The target was TsaE, a bacterial tRNA threonylcarbamoyladenosine biosynthesis protein, with the sequence: MLHTQFLANESETLALGTSWASSLHAPLVVYLQGDLGAGKTTFTRGLLRGMGHDGAVKSPTYAIVESYPLAQQTVHHFDLYRFATPDEWEDAGLDDLIANSICLIEWAEQGGDYVPAPDLLIQLTHQENGRLCTIKAVSAQGKEALQQWTN

The starting design was a 63-residue minibinder with the sequence: NLLAAIRRQRDAVDALAEFIEERAAAFGEPSAAQARELERERFILERLKRRLARLERKYRASQ

Modelled complex:
């Protein structure tokens, strides 16, 4: 199950993130894919704002994970860009964060086979005058979220 | 718990494998962009299979 959408500017990326706020329910794992500057953190900011977060949102590139214990559910935002080896996931005890949470994982490939399976793949790629966002449901839970979002 | 993690991982491996198979069939002879997309998805699938095997070994070791 697949959705593709063009995003003309940062505000549209933010709005797309916000539009998902009521459709993502824990437990859920989301891979955020795309090059630097493709809009992964902007999407995340929109999502967290839609869930009631009123503070700053930036990628936790050095801290690896930033946690948002929101009113309805906890969101963990991961950035694995700086992993030296994939087993850092296990060494940092990150599996303990997966249960009962929404996990948004940037640069998941850096965690190799230690990172849990995604329910959704969200890919942001540069296009001539904006960004192309592709959202792929790759589990029953991801399919349910995408179906709820499109209704 | 570890058994729940194994079940989740196995279900996701199966779902992604089915997704890739359906997309590959739909593409037929893929464009360069489609081929790169399938390659990325297959790479993710192989990582997920290795994680499943690791979780299963851990579970057996705990028995």
């Amino acid at each position: 199950m697949l959705h593709t959408q063009f995003l003309a500017n940062e505000s549209e990326t933010l709005a797309l993130g916000t539009s998902w706020a009521s459709s993502l329910h824990a437990p859920l794992v989301v891979y955020l894919q795309g090059d630097l500057g493709a809009g992964k953190t902007t999407f995340t900011r929109g999502l967290l704002r839609g869930m009631g977060h009123d503070g700053a949102v930036k990628s936790p590139t050095y801290a690896i994970v930033e946690s948002y214990p929101l009113a309805q559910q906890t969101v963990h935002h991961f950035d694995l860009y700086r992993f030296a080896t994939p087993d850092e996931w296990e060494d940092a005890g990150l599996d303990d964060l997966i249960a009962n949470s929404i996990c948004l994982i940037e640069w998941a490939e850096q965690g190799g086979d230690y990172v849990p399976a995604p329910d959704l793949l969200i890919q942001l790629t540069h296009q001539e005058n904006g960004r192309l966002c592709t959202i792929k449901a790759v589990s029953a839970q991801g399919k349910e979220a995408l179906q709820q979002w499109t209704n | 718990n570890l058994l729940a993690a194994i079940r989740r991982q196995r279900d996701a491996v199966d779902a992604l494998a089915e997704f890739i198979e359906e997309r590959a069939a739909a593409f037929g002879e893929p464009s360069a962009a489609q081929a790169r997309e399938l390659e990325r998805e297959r790479f993710i699938l192989e990582r997920l299979k290795r994680r499943l095997a690791r979780l299963e070994r851990k579970y057996r070791a705990s028995q």

The site on TsaE combined a loop running from Gly112 to Asp119, neighbouring strand residues such as Leu121 and Lys136, and the acidic helix residues Glu90, Asp95 and Glu109. The binder faced it with two helices. All structures were computed, and each change in binding reflects how a prediction rated the variant's interface, with nothing measured.

The first variant had isoleucine in place of Arg51, on the binder's second helix. The arginine had formed a salt bridge with target Asp95, lain along Asp113 to Pro116 and hydrogen-bonded to the Tyr114 backbone. With isoleucine, the binder was expected to bind less tightly than the starting design. No reliable pose emerged, but a short, branched hydrocarbon could supply neither polar interaction, which probably explained the loss.

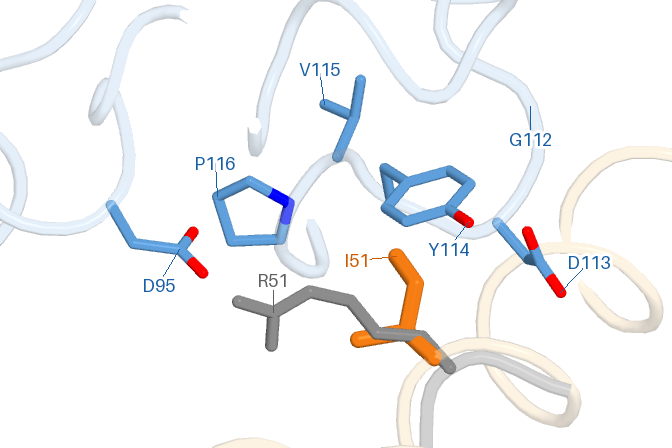
Isoleucine in place of Arg51, overlaid on the earlier pose near target Asp95 and Tyr114, with the old side chain gray, the new one orange and target residues blue. Here and below, any dashes link polar atoms that lie close in one sampled model; some don't hold up in repeat predictions, and the text doesn't count them.

Lysine was tried in place of Arg54, a second-helix residue that paired with target Glu90 and rested against Tyr114. The mutation was predicted to make the binder stick less tightly. Its contacts were uncertain, but since the charge was kept, arginine's reach or flat guanidinium group may have mattered.

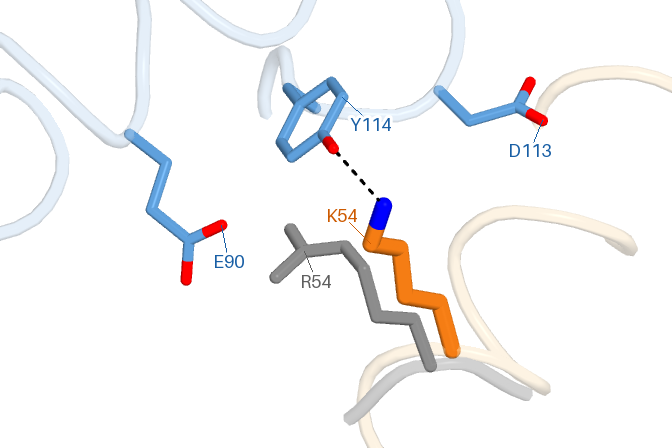
Lysine in place of Arg54, with target Glu90, Asp113 and Tyr114.

Methionine in place of Arg54 was combined with histidine in place of Arg47, which had touched target Glu109, Gly112 and Asp113 and hydrogen-bonded to the Glu109 backbone. As modelled, this binder gripped the target worse. It could not be placed confidently. Removing positive charge beside an acidic surface was a plausible cause, though neither mutation could be singled out.

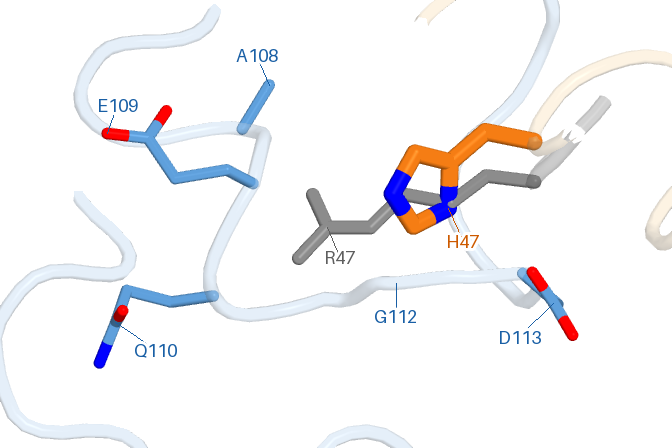
Histidine in place of Arg47, with target Glu109, Gly112 and Asp113.

On the first helix, glycine was put in place of Ala12, which had only grazed target Ala117, Pro118 and Val138. This variant far outperformed the starting design in predicted binding and became the running best. Gly12 just brushed Ala117, while target Asp113 lost its packing with binder Arg47 and its salt bridge with Arg50. These contacts did not explain the gain, although removing a methyl group may have let the helix settle more easily against the loop.

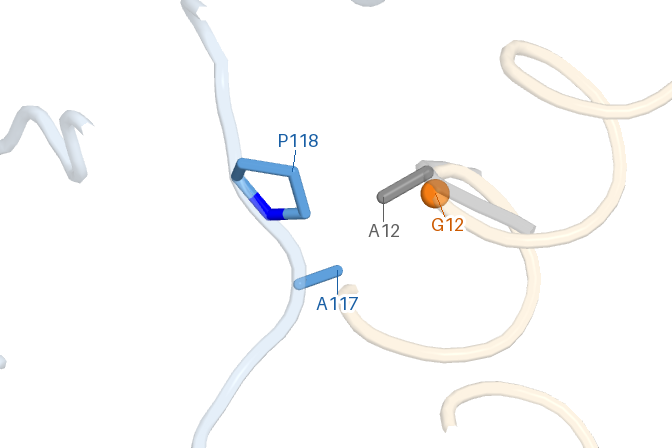
Glycine in place of Ala12, with target Ala117 and Pro118.

With Gly12 carried forward, the next variant had leucine in place of Ile44 and glutamate in place of Leu48. On the second helix, Ile44 had met target Leu121, and Leu48 had covered Ala117 and Pro118. The variant was computed to be a far weaker binder than the running best. It had no dependable pose. A charge on a nonpolar patch seemed the likelier cause, but the mutations were not separated.

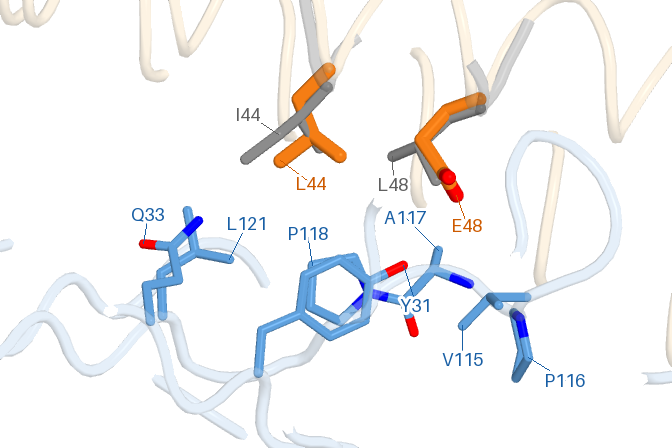
Glutamate in place of Leu48 and leucine in place of Ile44, overlaid on the earlier pose near target Ala117, Pro118 and Leu121.

Tyrosine in place of Phe19, a first-helix residue lying against target Lys136 and Val138, came together with lysine in place of Arg51, the partner of target Asp95. With both, the binder was expected to bind much less tightly. Its position was unresolved, and either the added hydroxyl or the lost guanidinium could have contributed.

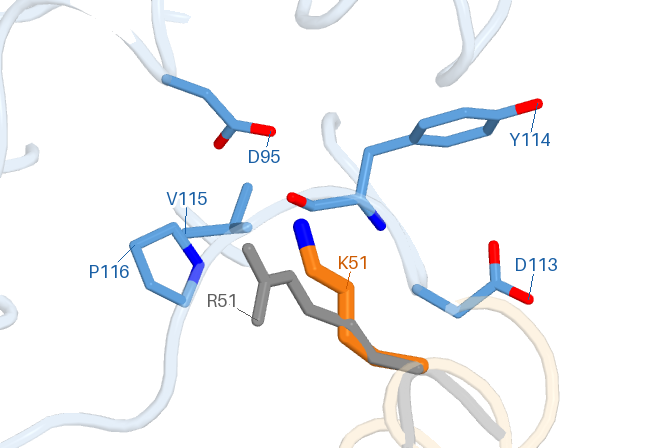
Lysine in place of Arg51 in the double variant, overlaid on the earlier pose near target Asp95 and Tyr114.

Lysine in place of Arg51 was then tested alone, altering the side chain that linked target Asp95 to the Tyr114 backbone. This was predicted to make the binder stick far less tightly. No trustworthy pose was found, but positive charge was apparently insufficient. Arginine can donate hydrogen bonds from several nitrogens, and lysine's single amine probably could not span both partners.

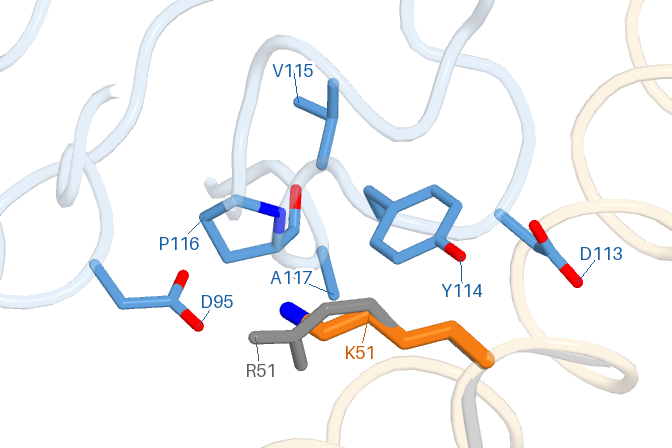
Lysine in place of Arg51, overlaid on the earlier pose near target Asp95 and Asp113 to Ala117.

Another variant had alanine in place of Gln9 and aspartate in place of Glu37. From the first helix, Gln9 had hydrogen-bonded to the backbone of target Ala117; from the second, Glu37 had hydrogen-bonded to target Gln123 and paired with Lys136. In the prediction, this binder gripped far worse. The pose shifted, leaving Ala9 barely against target Ala84 and Asp37 near the like charge of target Glu66. Binder Arg51 lost its polar links and Arg47 left target Glu109, suggesting that one or both original side chains had helped hold the binder in register.

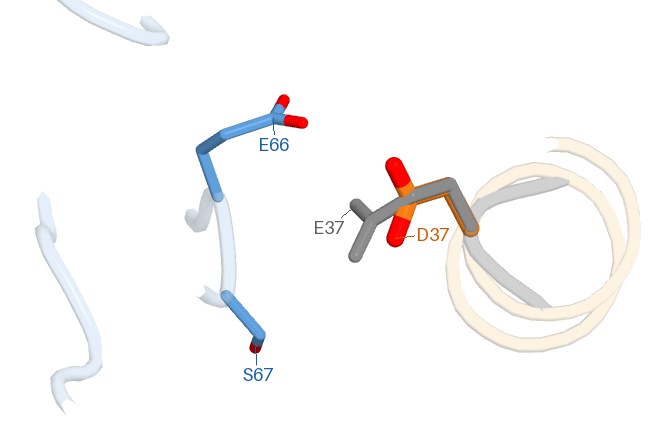
Aspartate in place of Glu37, with the old binder overlaid on the new pose near target Glu66 and Ser67.

Methionine in place of Ala15, which lightly touched target Val138 and Ser139, was paired with tryptophan in place of the loop-binding Arg51. The variant fell far short of the running best in predicted binding. Its contacts could not be assigned. Tryptophan offered a flat surface but no charge for target Asp95, a likely handicap, while methionine's part remained unknown.

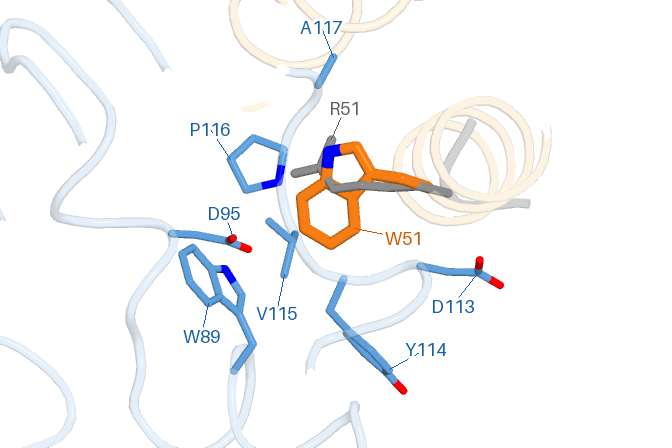
Tryptophan in place of Arg51, with target Trp89, Asp95 and Tyr114.

Glutamate was put in place of Arg23, which sat near the like charge of target Lys136, along with leucine in place of Arg51 opposite target Asp95. The result was modelled as a much weaker binder. No convincing pose was obtained. Any benefit from relieving the repulsion was presumably outweighed by losing the polar contacts of Arg51.

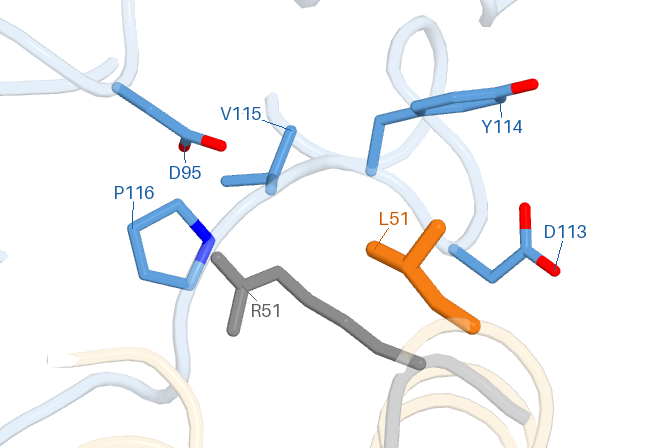
Leucine in place of Arg51, overlaid on the earlier pose near target Asp95 and Asp113 to Pro116.

Leucine in place of Gln9 changed the residue that hydrogen-bonded to the backbone of target Ala117. With this mutation, the binder was expected to bind far less tightly. The new arrangement was uncertain, but leucine, like alanine before it, lacked a polar group, so the hydrogen bond probably counted for more than bulk.

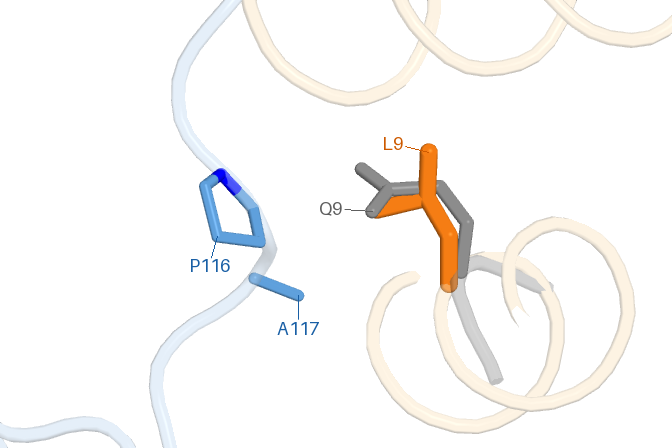
Leucine in place of Gln9, overlaid on the earlier pose near target Pro116 and Ala117.

Phenylalanine in place of Ile44 was combined with alanine in place of Arg50; the old residues had leaned on target Leu121 and Asp113, respectively. Together the mutations were predicted to make the binder stick much less tightly. Without a reliable pose, crowding by the aromatic ring could not be distinguished from the loss of a positive side chain beside Asp113.

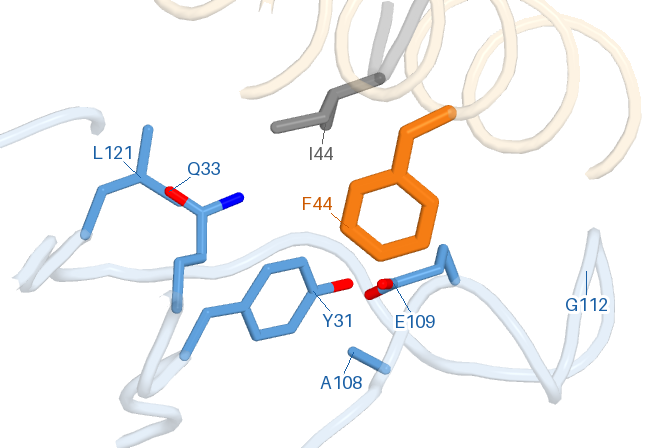
Phenylalanine in place of Ile44, with target Tyr31, Gln33 and Leu121.

Alanine in place of Arg51 reduced to a methyl group the side chain that had reached target Asp95 and lined the loop. As computed, this binder gripped far worse. It too could not be placed with confidence. Taken with isoleucine and lysine, the result suggested that the position needed arginine's combination of length, charge and hydrogen bonding.

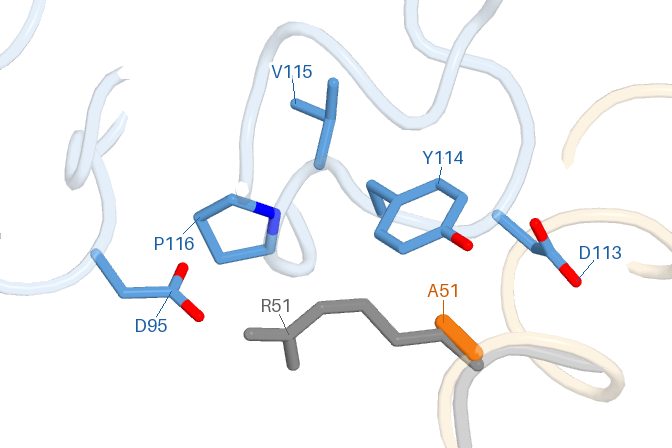
Alanine in place of Arg51, overlaid on the earlier pose near target Asp95 and Tyr114.

Glutamate was next put in place of Arg40, a second-helix residue that skimmed target Gln33 and Gln123. The variant outperformed the running best in predicted binding, and Glu40 was carried forward with Gly12. The glutamate made only glancing contact with Gln123, so direct contacts did not account for the gain. A more favorable local charge balance was one possibility.

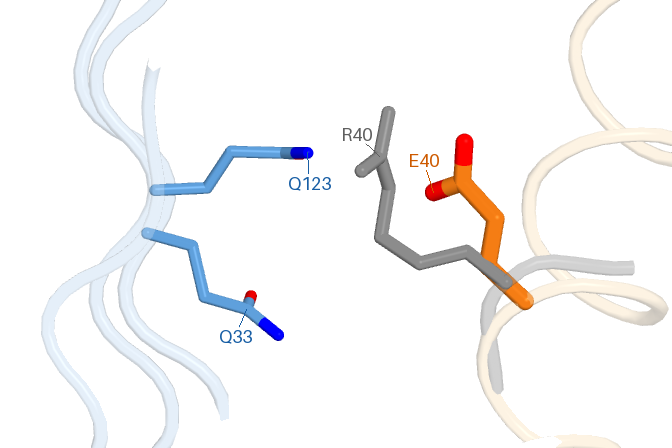
Glutamate in place of Arg40, with target Gln33 and Gln123.

On this background, alanine in place of Phe19 removed a ring that lay across target Lys136, Ala137 and Val138. The variant was predicted to be a far weaker binder. Its pose was not established, but a methyl group probably left bare much of the surface that the ring had buried.

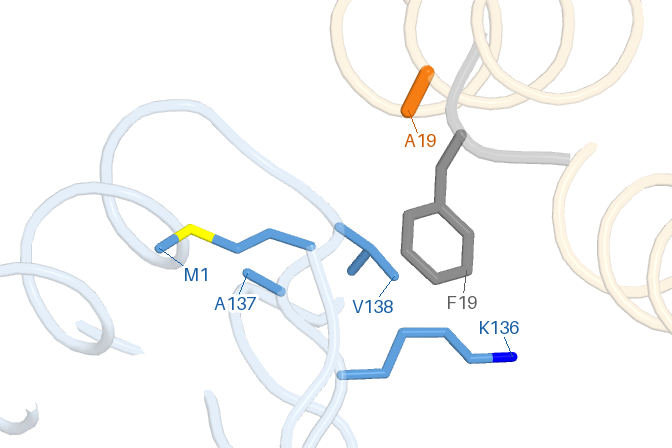
Alanine in place of Phe19, with target Lys136, Ala137 and Val138.

Asparagine in place of Arg47, then resting on target Glu109 and Gly112, accompanied valine in place of Arg51, still paired with target Asp95. With these mutations, the binder was expected to bind much less tightly. No contacts could be read reliably. The outcome agreed with the other replacements of Arg51 and so revealed little about Arg47.

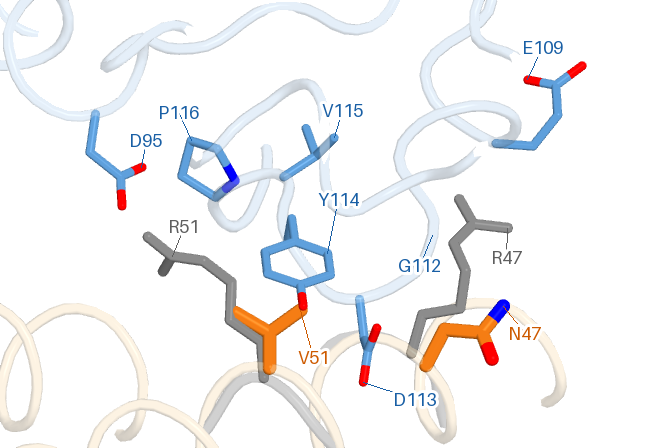
Valine in place of Arg51 and asparagine in place of Arg47, overlaid on the earlier pose near target Asp95, Glu109 and Tyr114.

Methionine in place of Ala5, a first-helix residue without a consistent target contact, was combined with leucine in place of Glu41, which formed a salt bridge from the second helix to target Lys136. The pair was predicted to make the binder stick more tightly, and both were kept. Met5 lay against target Asp95, while Leu41 only brushed Leu121 and Lys136. Elsewhere, binder Arg8, Arg23 and Glu37 gained packing against target Pro27, Leu2 and Lys136, respectively, and Arg23 no longer sat near the charge of Lys136. Broader packing and reduced repulsion may have repaid the lost salt bridge, though neither mutation could be credited alone.

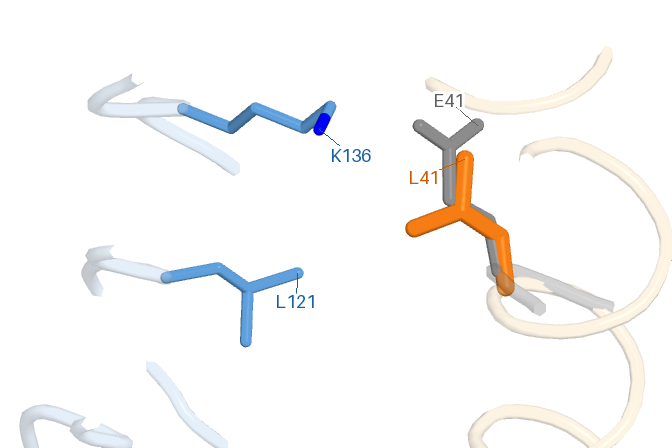
Leucine in place of Glu41, with target Leu121 and Lys136.

The best design overall thus carried Met5, Gly12, Glu40 and Leu41. Its interface was modelled with confidence, and it was predicted to bind far better than the starting design. Its sequence was: NLLAMIRRQRDGVDALAEFIEERAAAFGEPSAAQARELEELRFILERLKRRLARLERKYRASQ

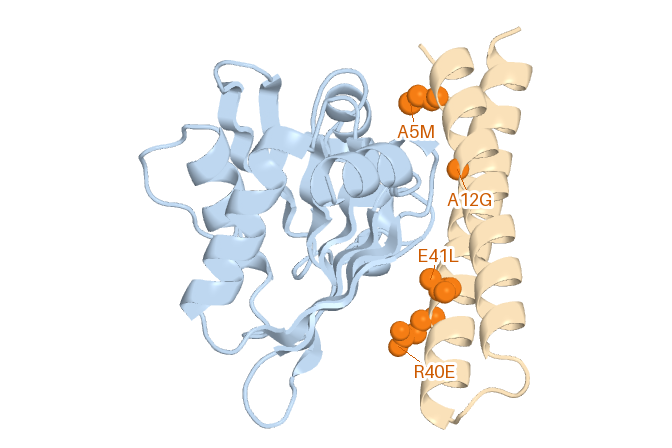
The whole final complex, with the target pale blue, the binder pale orange and side chains that differ from the start as orange spheres.

Taken together, the predictions favored a binder that engaged both the backbone of the TsaE loop and the acidic residues beside it. The clearest preference was for arginine at binder position 51, joining target Asp95 to the Tyr114 backbone. Single mutations also supported glutamine at position 9 for the Ala117 backbone, a large nonpolar ring at position 19 over Lys136 to Val138, and arginine over lysine at position 54 beside Tyr114. Where contact was slight, glycine was strongly preferred to alanine at position 12, and glutamate was preferred to arginine at position 40.

On the less certain evidence of paired mutations, the predictions favored Met5 with Leu41 in the binder, along with keeping aliphatic Ile44 and Leu48 on the target's nonpolar patch, acidic Glu37 at target Lys136, and basic Arg47 and Arg50 near target Glu109 and Asp113. They argued against replacing binder Arg51, stripping the amide from position 9, truncating Phe19 and, more tentatively, putting a charge on the nonpolar patch. Even exchanges that preserved charge lowered predicted binding, so the reach and shape of a side chain appeared to matter alongside the sign of its charge.